# Substitutions in a minibinder against Q9K998

The starting design is a helical minibinder of 117 residues, and the prediction cannot settle on where it sits against its target, the protein with UniProt accession Q9K998. All structures and outcomes here come from computational prediction of the interface, and none has been checked by experiment.

Target sequence: MAKEPLIRVLLIEDDPMVQEVNRMFVEKLSGFTIVGTTATGEEGMVKTRELQPDLILLDIFMPKQDGLSFIKQIREQYIDVDIIAVTAANDTKTIKTLLRYGVMDYLVKPFTFERLKAALTQYEEMFRKMQKEAELSQDSLDEMIKQKQAQANMDDLPKGLHAHTLQQVIERLEELDEPKSAEEIGRDVGLARVTVRRYLNYLESVGQVEMDLTYGSIGRPIQTYKLKQG

Starting design: TPELEDLIDKLEKMIDLLEEKLERAEKNPDDPEEVKNMLIVIYELAASIRYDLENAKSGDPEAVQRLKDLVERIRDLIKKIKELAKRKGDPEAIRELQKIEKLLSEIQRELQKMEQS

The two are predicted to dock like this:
Amino acid sequence: MAKEPLIRVLLIEDDPMVQEVNRMFVEKLSGFTIVGTTATGEEGMVKTRELQPDLILLDIFMPKQDGLSFIKQIREQYIDVDIIAVTAANDTKTIKTLLRYGVMDYLVKPFTFERLKAALTQYEEMFRKMQKEAELSQDSLDEMIKQKQAQANMDDLPKGLHAHTLQQVIERLEELDEPKSAEEIGRDVGLARVTVRRYLNYLESVGQVEMDLTYGSIGRPIQTYKLKQG
Amino acid sequence: TPELEDLIDKLEKMIDLLEEKLERAEKNPDDPEEVKNMLIVIYELAASIRYDLENAKSGDPEAVQRLKDLVERIRDLIKKIKELAKRKGDPEAIRELQKIEKLLSEIQRELQKMEQS
């Protein structure tokens, strides 16, 4: 029986009681392991490089250090790590900033184990799917070269994707004059950005869509998508 | 069981830390994050006790008594945290504490059932 690798989690939280609760929460979940804890973003940067975690659980409002600055540094240094943010703020500006930096989810204090479990379970599902897709693309690349006209097969969709919704996304992509972001495509078809990104990731994995980086109004490149010719 | 005893030990340590934190917060009530952080801890304590009760069907009377003592300590903490939340003018925290009190009442009812078996 093959053992799936544990998802390696770094906790960044300055309150020792919340640190211990988050450790207990994560340890209740069989797919995860804590590889480190830190009380500051500066120590968090050092530990991220040293331990190379898969996921960081990050408290945004640490009294002496801004967790948003930590996320910015991670992205600016091209450190490929996933982040779930914990915040005391429920204002839309802070939440939009977190989403622009590509956090996987955010939790507003106070939260319960069930809310954290939901976020981690959703993350684990995505993490396992991305591992499987990477293995297939490495092992099956030569076979796929022969059939590069292959389109998305509506009957073989991954769990959680629906054929008619996939068709809506494809039809919108066919209408584009220029590449558009997942947020823009989602607004046009009436889907949340996260949902559209799942369909766009699938279409990219089967070779029908390509992603590009376009400069936006905020100074970070924005991911845009268009149908791939051929 | 040894696994249940270990869980109860961890809960006691968390309650000890929370009591220390609350004592300091009563002396210096200026940190708006302290009540929210205490609510996270209290939710986990209550949920963990409920989970342990559902799995502690062997009728270990020592473990049941320890859990009852922990619930009483948590009730005392909630009372004090409510007073702190009132002083800070935080009605949302008071409403969350009332939800946790209902959860503890359910736990206490389940503890009484286990004593009768």

Round 1. Glu33→Phe replaces an acidic residue on the binder's second helix with an aromatic one. Because the starting design's placement is uncertain, Glu33 has no contacts that can be assigned. The substitution is predicted to be tolerated, with no real change, and is not kept. Phe33 rests against target Ala88, a small nonpolar contact that seems to add little.

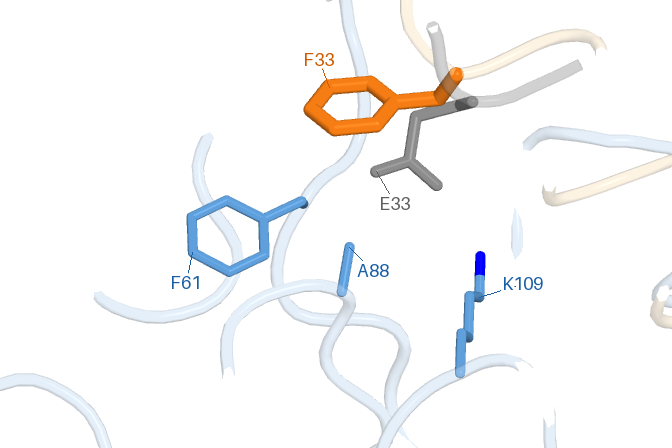
Glu33→Phe, with the old side chain in gray, the new one in orange and target Phe61, Ala88 and Lys109 in blue. These views use one predicted model apiece and draw its polar contacts as dashes; the text counts only contacts that most of the models share.

Round 2. Glu96→Arg reverses a charge on the fourth helix of the starting design, where the old residue again has no reliable partners. The change is predicted to be strongly advantageous, and this becomes the best design so far. The binder now takes a defined position, although Arg96 itself only grazes target Pro110. So light a contact does not explain the gain, which may come indirectly from the binder's charge or fold.

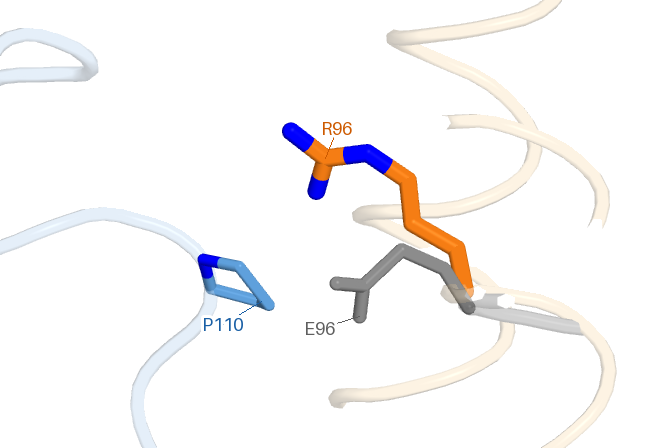
Glu96→Arg and target Pro110, with the earlier binder superimposed on the new pose.

Round 3. Glu44→Ile alters a second-helix residue that lies against target Val21, Phe25 and Pro110 and hydrogen-bonds to the backbone of target Phe111. It is predicted to be severely damaging, and Glu44 stays. The variant can no longer be placed reliably. A likely reason is that this site, where nonpolar side chains adjoin exposed backbone, suits a long residue with a polar tip better than a short, branched hydrocarbon.

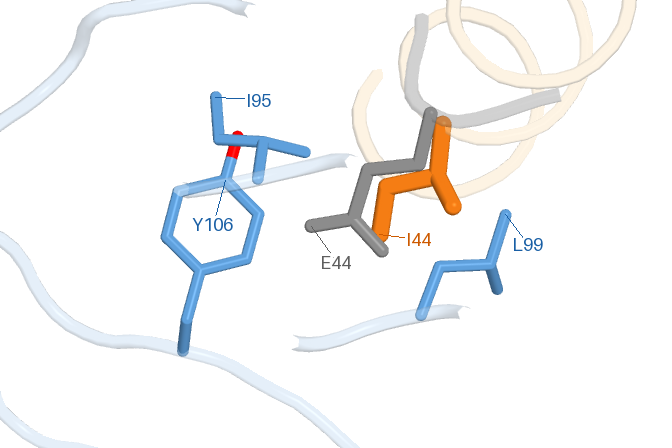
Glu44→Ile, with the earlier binder overlaid on the new pose and target Ile95, Leu99 and Tyr106 drawn.

Round 4. Binder Ile40 sits against Lys109 and Pro110 in a target loop, and Ile40→Leu moves its branch point without changing its size. The predicted effect is very damaging, so the substitution is dropped. With leucine the binder has no dependable position. The fit against this loop may rely on the exact shape of isoleucine, since hydrophobicity is nearly unchanged.

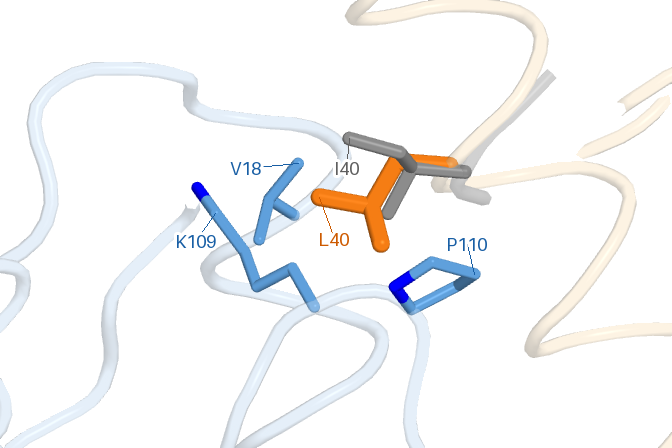
Ile40→Leu, shown with target Val18, Lys109 and Pro110.

Round 5. Ser48→Phe enlarges a second-helix residue that touches target Phe25 and hydrogen-bonds to target Lys28. This is predicted to be advantageous and is carried forward. The new ring nestles among target Met24, Phe25, Lys28 and Phe113. Covering this largely nonpolar patch probably outweighs the loss of serine's hydrogen bond.

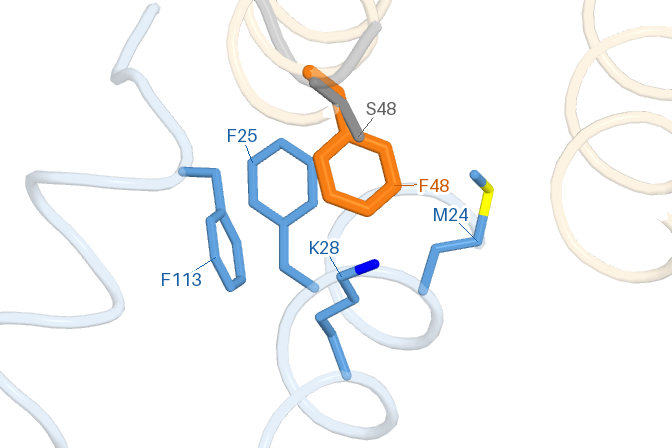
Ser48→Phe, shown with target Met24, Phe25, Lys28 and Phe113.

Round 6. Ala47→Tyr/Phe48→Glu changes two neighbors on the binder: Ala47 contacts target Thr112, and Phe48 covers target Met24, Phe25, Lys28 and Phe113. Together they are predicted to be highly damaging, and neither is retained. The resulting pose is too uncertain to read contacts from. A carboxylate may be unwelcome on the nonpolar patch and tyrosine may crowd the target loop, but the pair does not separate these effects.

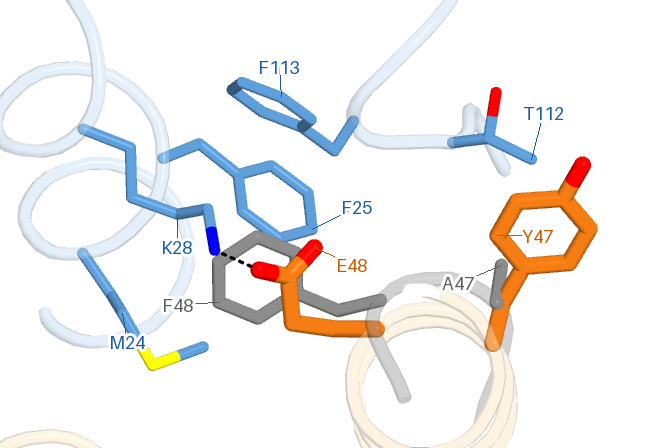
Ala47→Tyr/Phe48→Glu, shown with target Met24, Phe25, Lys28, Thr112 and Phe113.

Round 7. Ala47→Ser/Asp52→Leu adds a hydroxyl to the residue touching target Thr112 and replaces an aspartate that forms a salt bridge with target Lys28. The pair is predicted to be advantageous, giving a new best design so far. Ser47 keeps the Thr112 contact and hydrogen-bonds to the backbone of target Phe113, while Leu52 merely brushes Lys28. Binder Tyr43 and Glu44 gain packing against target Phe111, and binder Tyr51 loses a hydrogen bond to target Lys117. A closer fit along the target loop may account for the gain, though neither substitution can be credited alone.

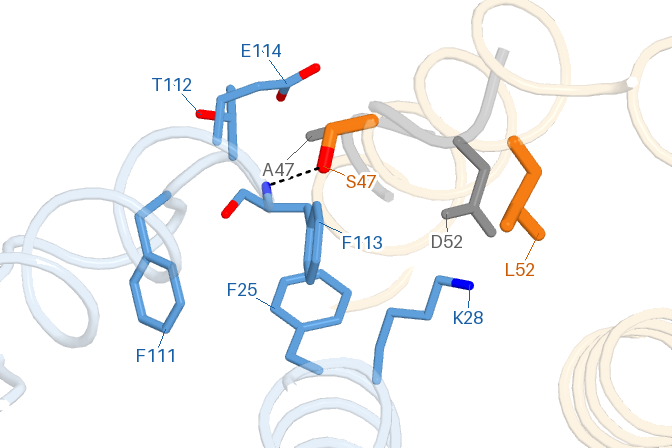
Ala47→Ser/Asp52→Leu, with the earlier binder superimposed on the new pose and target Phe25, Lys28 and Phe111 through Glu114 drawn.

Round 8. Glu44→Asn/Ser47→Leu replaces two binder residues that hydrogen-bond to the target backbone, at Phe111 and Phe113 respectively. Glu44 also lies against target Phe25, Pro110 and Phe111, and Ser47 against Thr112. The combination is predicted to be severely damaging and is set aside. No trustworthy placement remains. Asparagine may be too short for its site, leucine may be too bulky for the loop, or both.

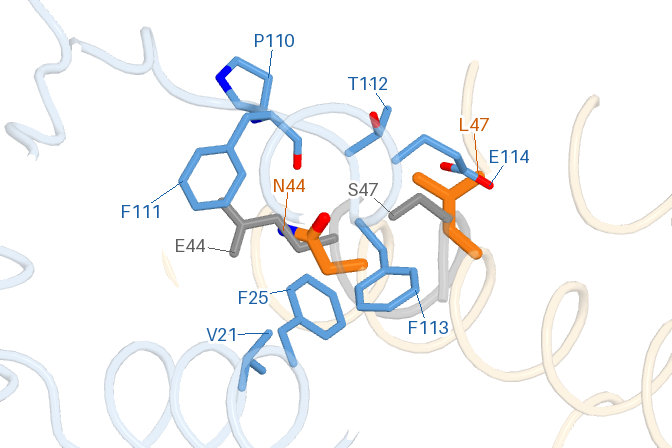
Glu44→Asn/Ser47→Leu, shown with target Val21, Phe25 and Pro110 through Glu114.

Round 9. Glu44→Ile is now made in the binder carrying Ser47, Phe48 and Leu52, where Glu44 touches target Phe25, Pro110 and Phe111 and bonds to the Phe111 backbone. It is predicted to be damaging, though less so than in round 3, and is not adopted. Ile44 contacts target Val21, Phe25 and Phe111 but makes no hydrogen bond. Binder Arg96 settles against target Pro110, while binder Lys10 loses its salt bridge to target Glu27 and binder Asn37 parts from target Asp15. The intervening substitutions perhaps hold the binder in place without making up for the missing polar tip.

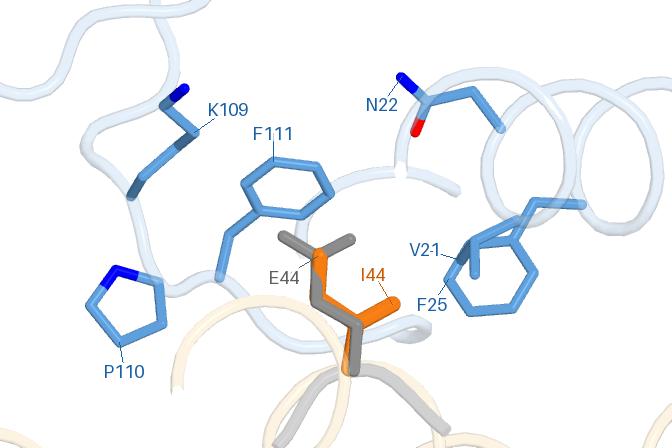
Glu44→Ile, shown with target Val21, Asn22, Phe25, Lys109, Pro110 and Phe111.

Round 10. Glu44→Lys/Glu92→Gln reverses the charge of the residue bonded to target Phe111 and neutralizes a fourth-helix residue with no consistent target contact. The pair is predicted to be tolerated, with about the same result, so the best design so far is unchanged. Lys44 runs along target Val21, Phe25 and Phe111 and hydrogen-bonds to target Asn22. Binder Lys36 comes near the like-charged target Lys109, and binder Lys10 again loses its bridge to target Glu27. This suggests that position 44 can do without a negative charge or the backbone bond if a long side chain finds another polar partner.

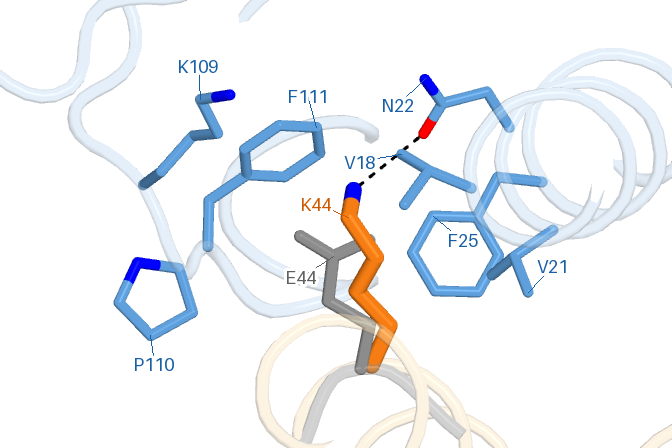
Glu44→Lys, shown with target Val18, Val21, Asn22, Phe25 and Lys109 through Phe111.

Round 11. Glu44→Gln/Asn55→Glu puts an amide in place of the carboxylate bonded to target Phe111, and adds a charge at a second-helix position that has no lasting target contact. The pair is predicted to be slightly advantageous, and both are kept. Gln44 preserves glutamate's packing and backbone bond and adds a hydrogen bond to target Asn22, while Glu55 forms a salt bridge with target Lys28. Binder Tyr51 regains its bond to target Lys117. Target Glu114 loses both a salt bridge with binder Arg50 and a like-charge encounter with binder Glu54. Either substitution's new polar contact could underlie the small gain.

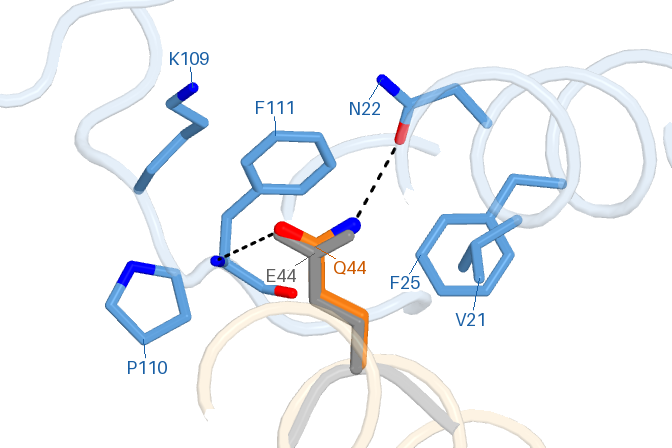
Glu44→Gln, shown with target Val21, Asn22, Phe25, Lys109, Pro110 and Phe111.

Round 12. Ser47→Tyr places a large ring where serine touches target Thr112 and bonds to the backbone of target Phe113. The predicted effect is damaging, and serine stays. Tyr47 still meets Thr112 but lacks the hydrogen bond, and binder Tyr43 loses contact with target Phe111 and Thr112. Binder Lys21 shifts from target Met17 to a salt bridge with target Asp15. Bulk at position 47 appears to disturb the fit along the loop, consistent with rounds 6 and 8.

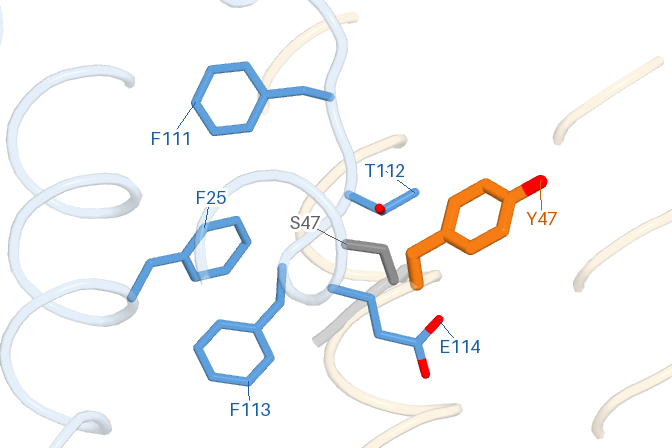
Ser47→Tyr, shown with target Phe25, Phe111, Thr112, Phe113 and Glu114.

Round 13. Leu52→Trp enlarges a binder residue that only skims target Lys28. It is predicted to be tolerated, making no appreciable difference, and Leu52 is retained. Tryptophan's contact with Lys28 is just as faint. Elsewhere, binder Leu45 reaches target Met24, binder Arg50 pairs with target Glu114, and binder Lys21 trades target Met17 for Asp15. Position 52 probably lies at the rim, where a larger ring has little to cover.

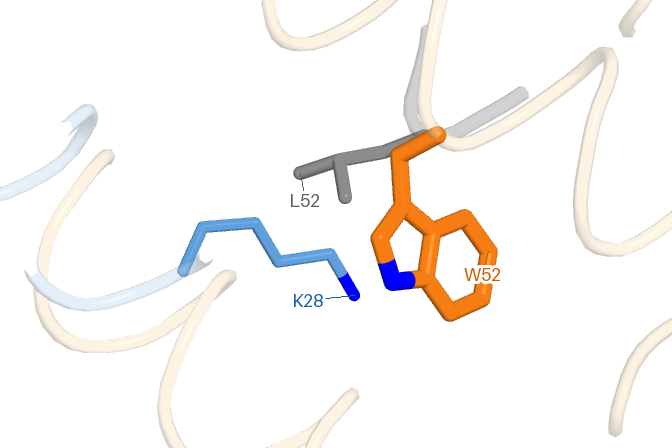
Leu52→Trp, shown with target Lys28.

Round 14. Gln44→Trp/Tyr51→Arg replaces the glutamine bonded to target Asn22 and Phe111, along with a tyrosine that leans on target Phe113 and bonds to target Lys117. The pair is predicted to be strongly damaging and is discarded. Trp44 spreads across target Val18, Val21, Phe25 and Lys109 through Phe111, keeping the backbone bond but losing the one to Asn22. Arg51 still touches Phe113 and pairs with target Glu114, but sits near the positive Lys117. Binder Met14 gains target Met24, while binder Val41 and Leu45 lose target Val18 and Val21 respectively. Tryptophan may wedge the helices apart and arginine may be repelled by Lys117, but their shares cannot be separated.

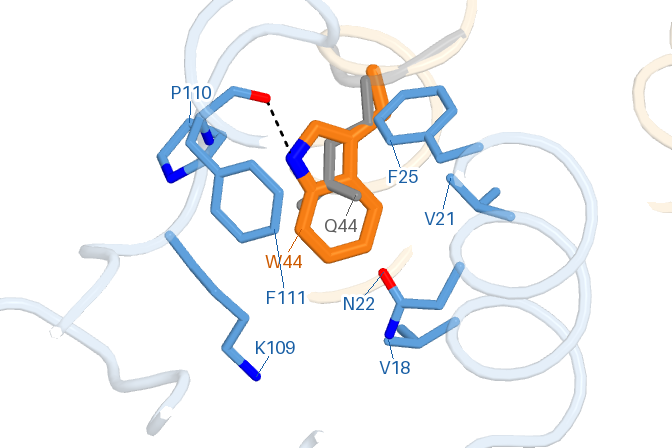
Gln44→Trp, shown with target Val18, Val21, Asn22, Phe25 and Lys109 through Phe111.

The best design overall is that of round 11, carrying Glu44→Gln/Ala47→Ser/Ser48→Phe/Asp52→Leu/Asn55→Glu/Glu96→Arg. It ranks far above the starting design, and its interface is predicted with confidence.

Final design: TPELEDLIDKLEKMIDLLEEKLERAEKNPDDPEEVKNMLIVIYQLASFIRYLLEEAKSGDPEAVQRLKDLVERIRDLIKKIKELAKRKGDPEAIRRLQKIEKLLSEIQRELQKMEQS

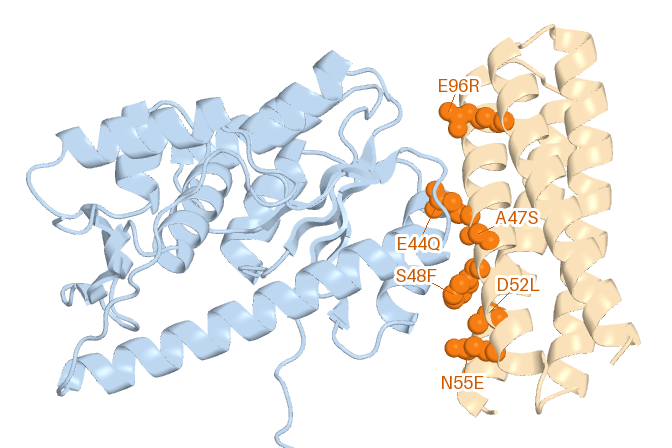
The final complex, with the target in pale blue, the binder in pale orange and side chains that differ from the start as orange spheres.

Against this target, the predictions favor a face built from two helices. On the binder's first helix, Leu7, Lys10, Leu11, Met14, Leu17, Leu18 and Lys21 lie along target Met17, Glu20, Met24 and Lys28. On the second, Asn37 bonds to target Asp15, Val41 and Leu45 cover target Val18 and Val21, and Tyr43 lines the target loop from Pro110 to Thr112. None of these binder positions is varied here.

Among the varied positions, the predictions favor isoleucine at 40, a long, flexible side chain with a polar tip at 44, a small residue such as serine at 47, and phenylalanine at 48 to cover the nonpolar patch. Tyr51 and Glu55 supply polar partners for target Lys117 and Lys28, though the evidence for each comes from paired substitutions. Arg96 is strongly favored for reasons the contacts leave open, while positions 33 and 52 accept the aromatic residues tried. The predictions argue against leucine at 40, isoleucine at 44 and bulk at 47. Less certainly, because they are tried only in pairs, they also disfavor asparagine or tryptophan at 44, glutamate at 48 and arginine at 51.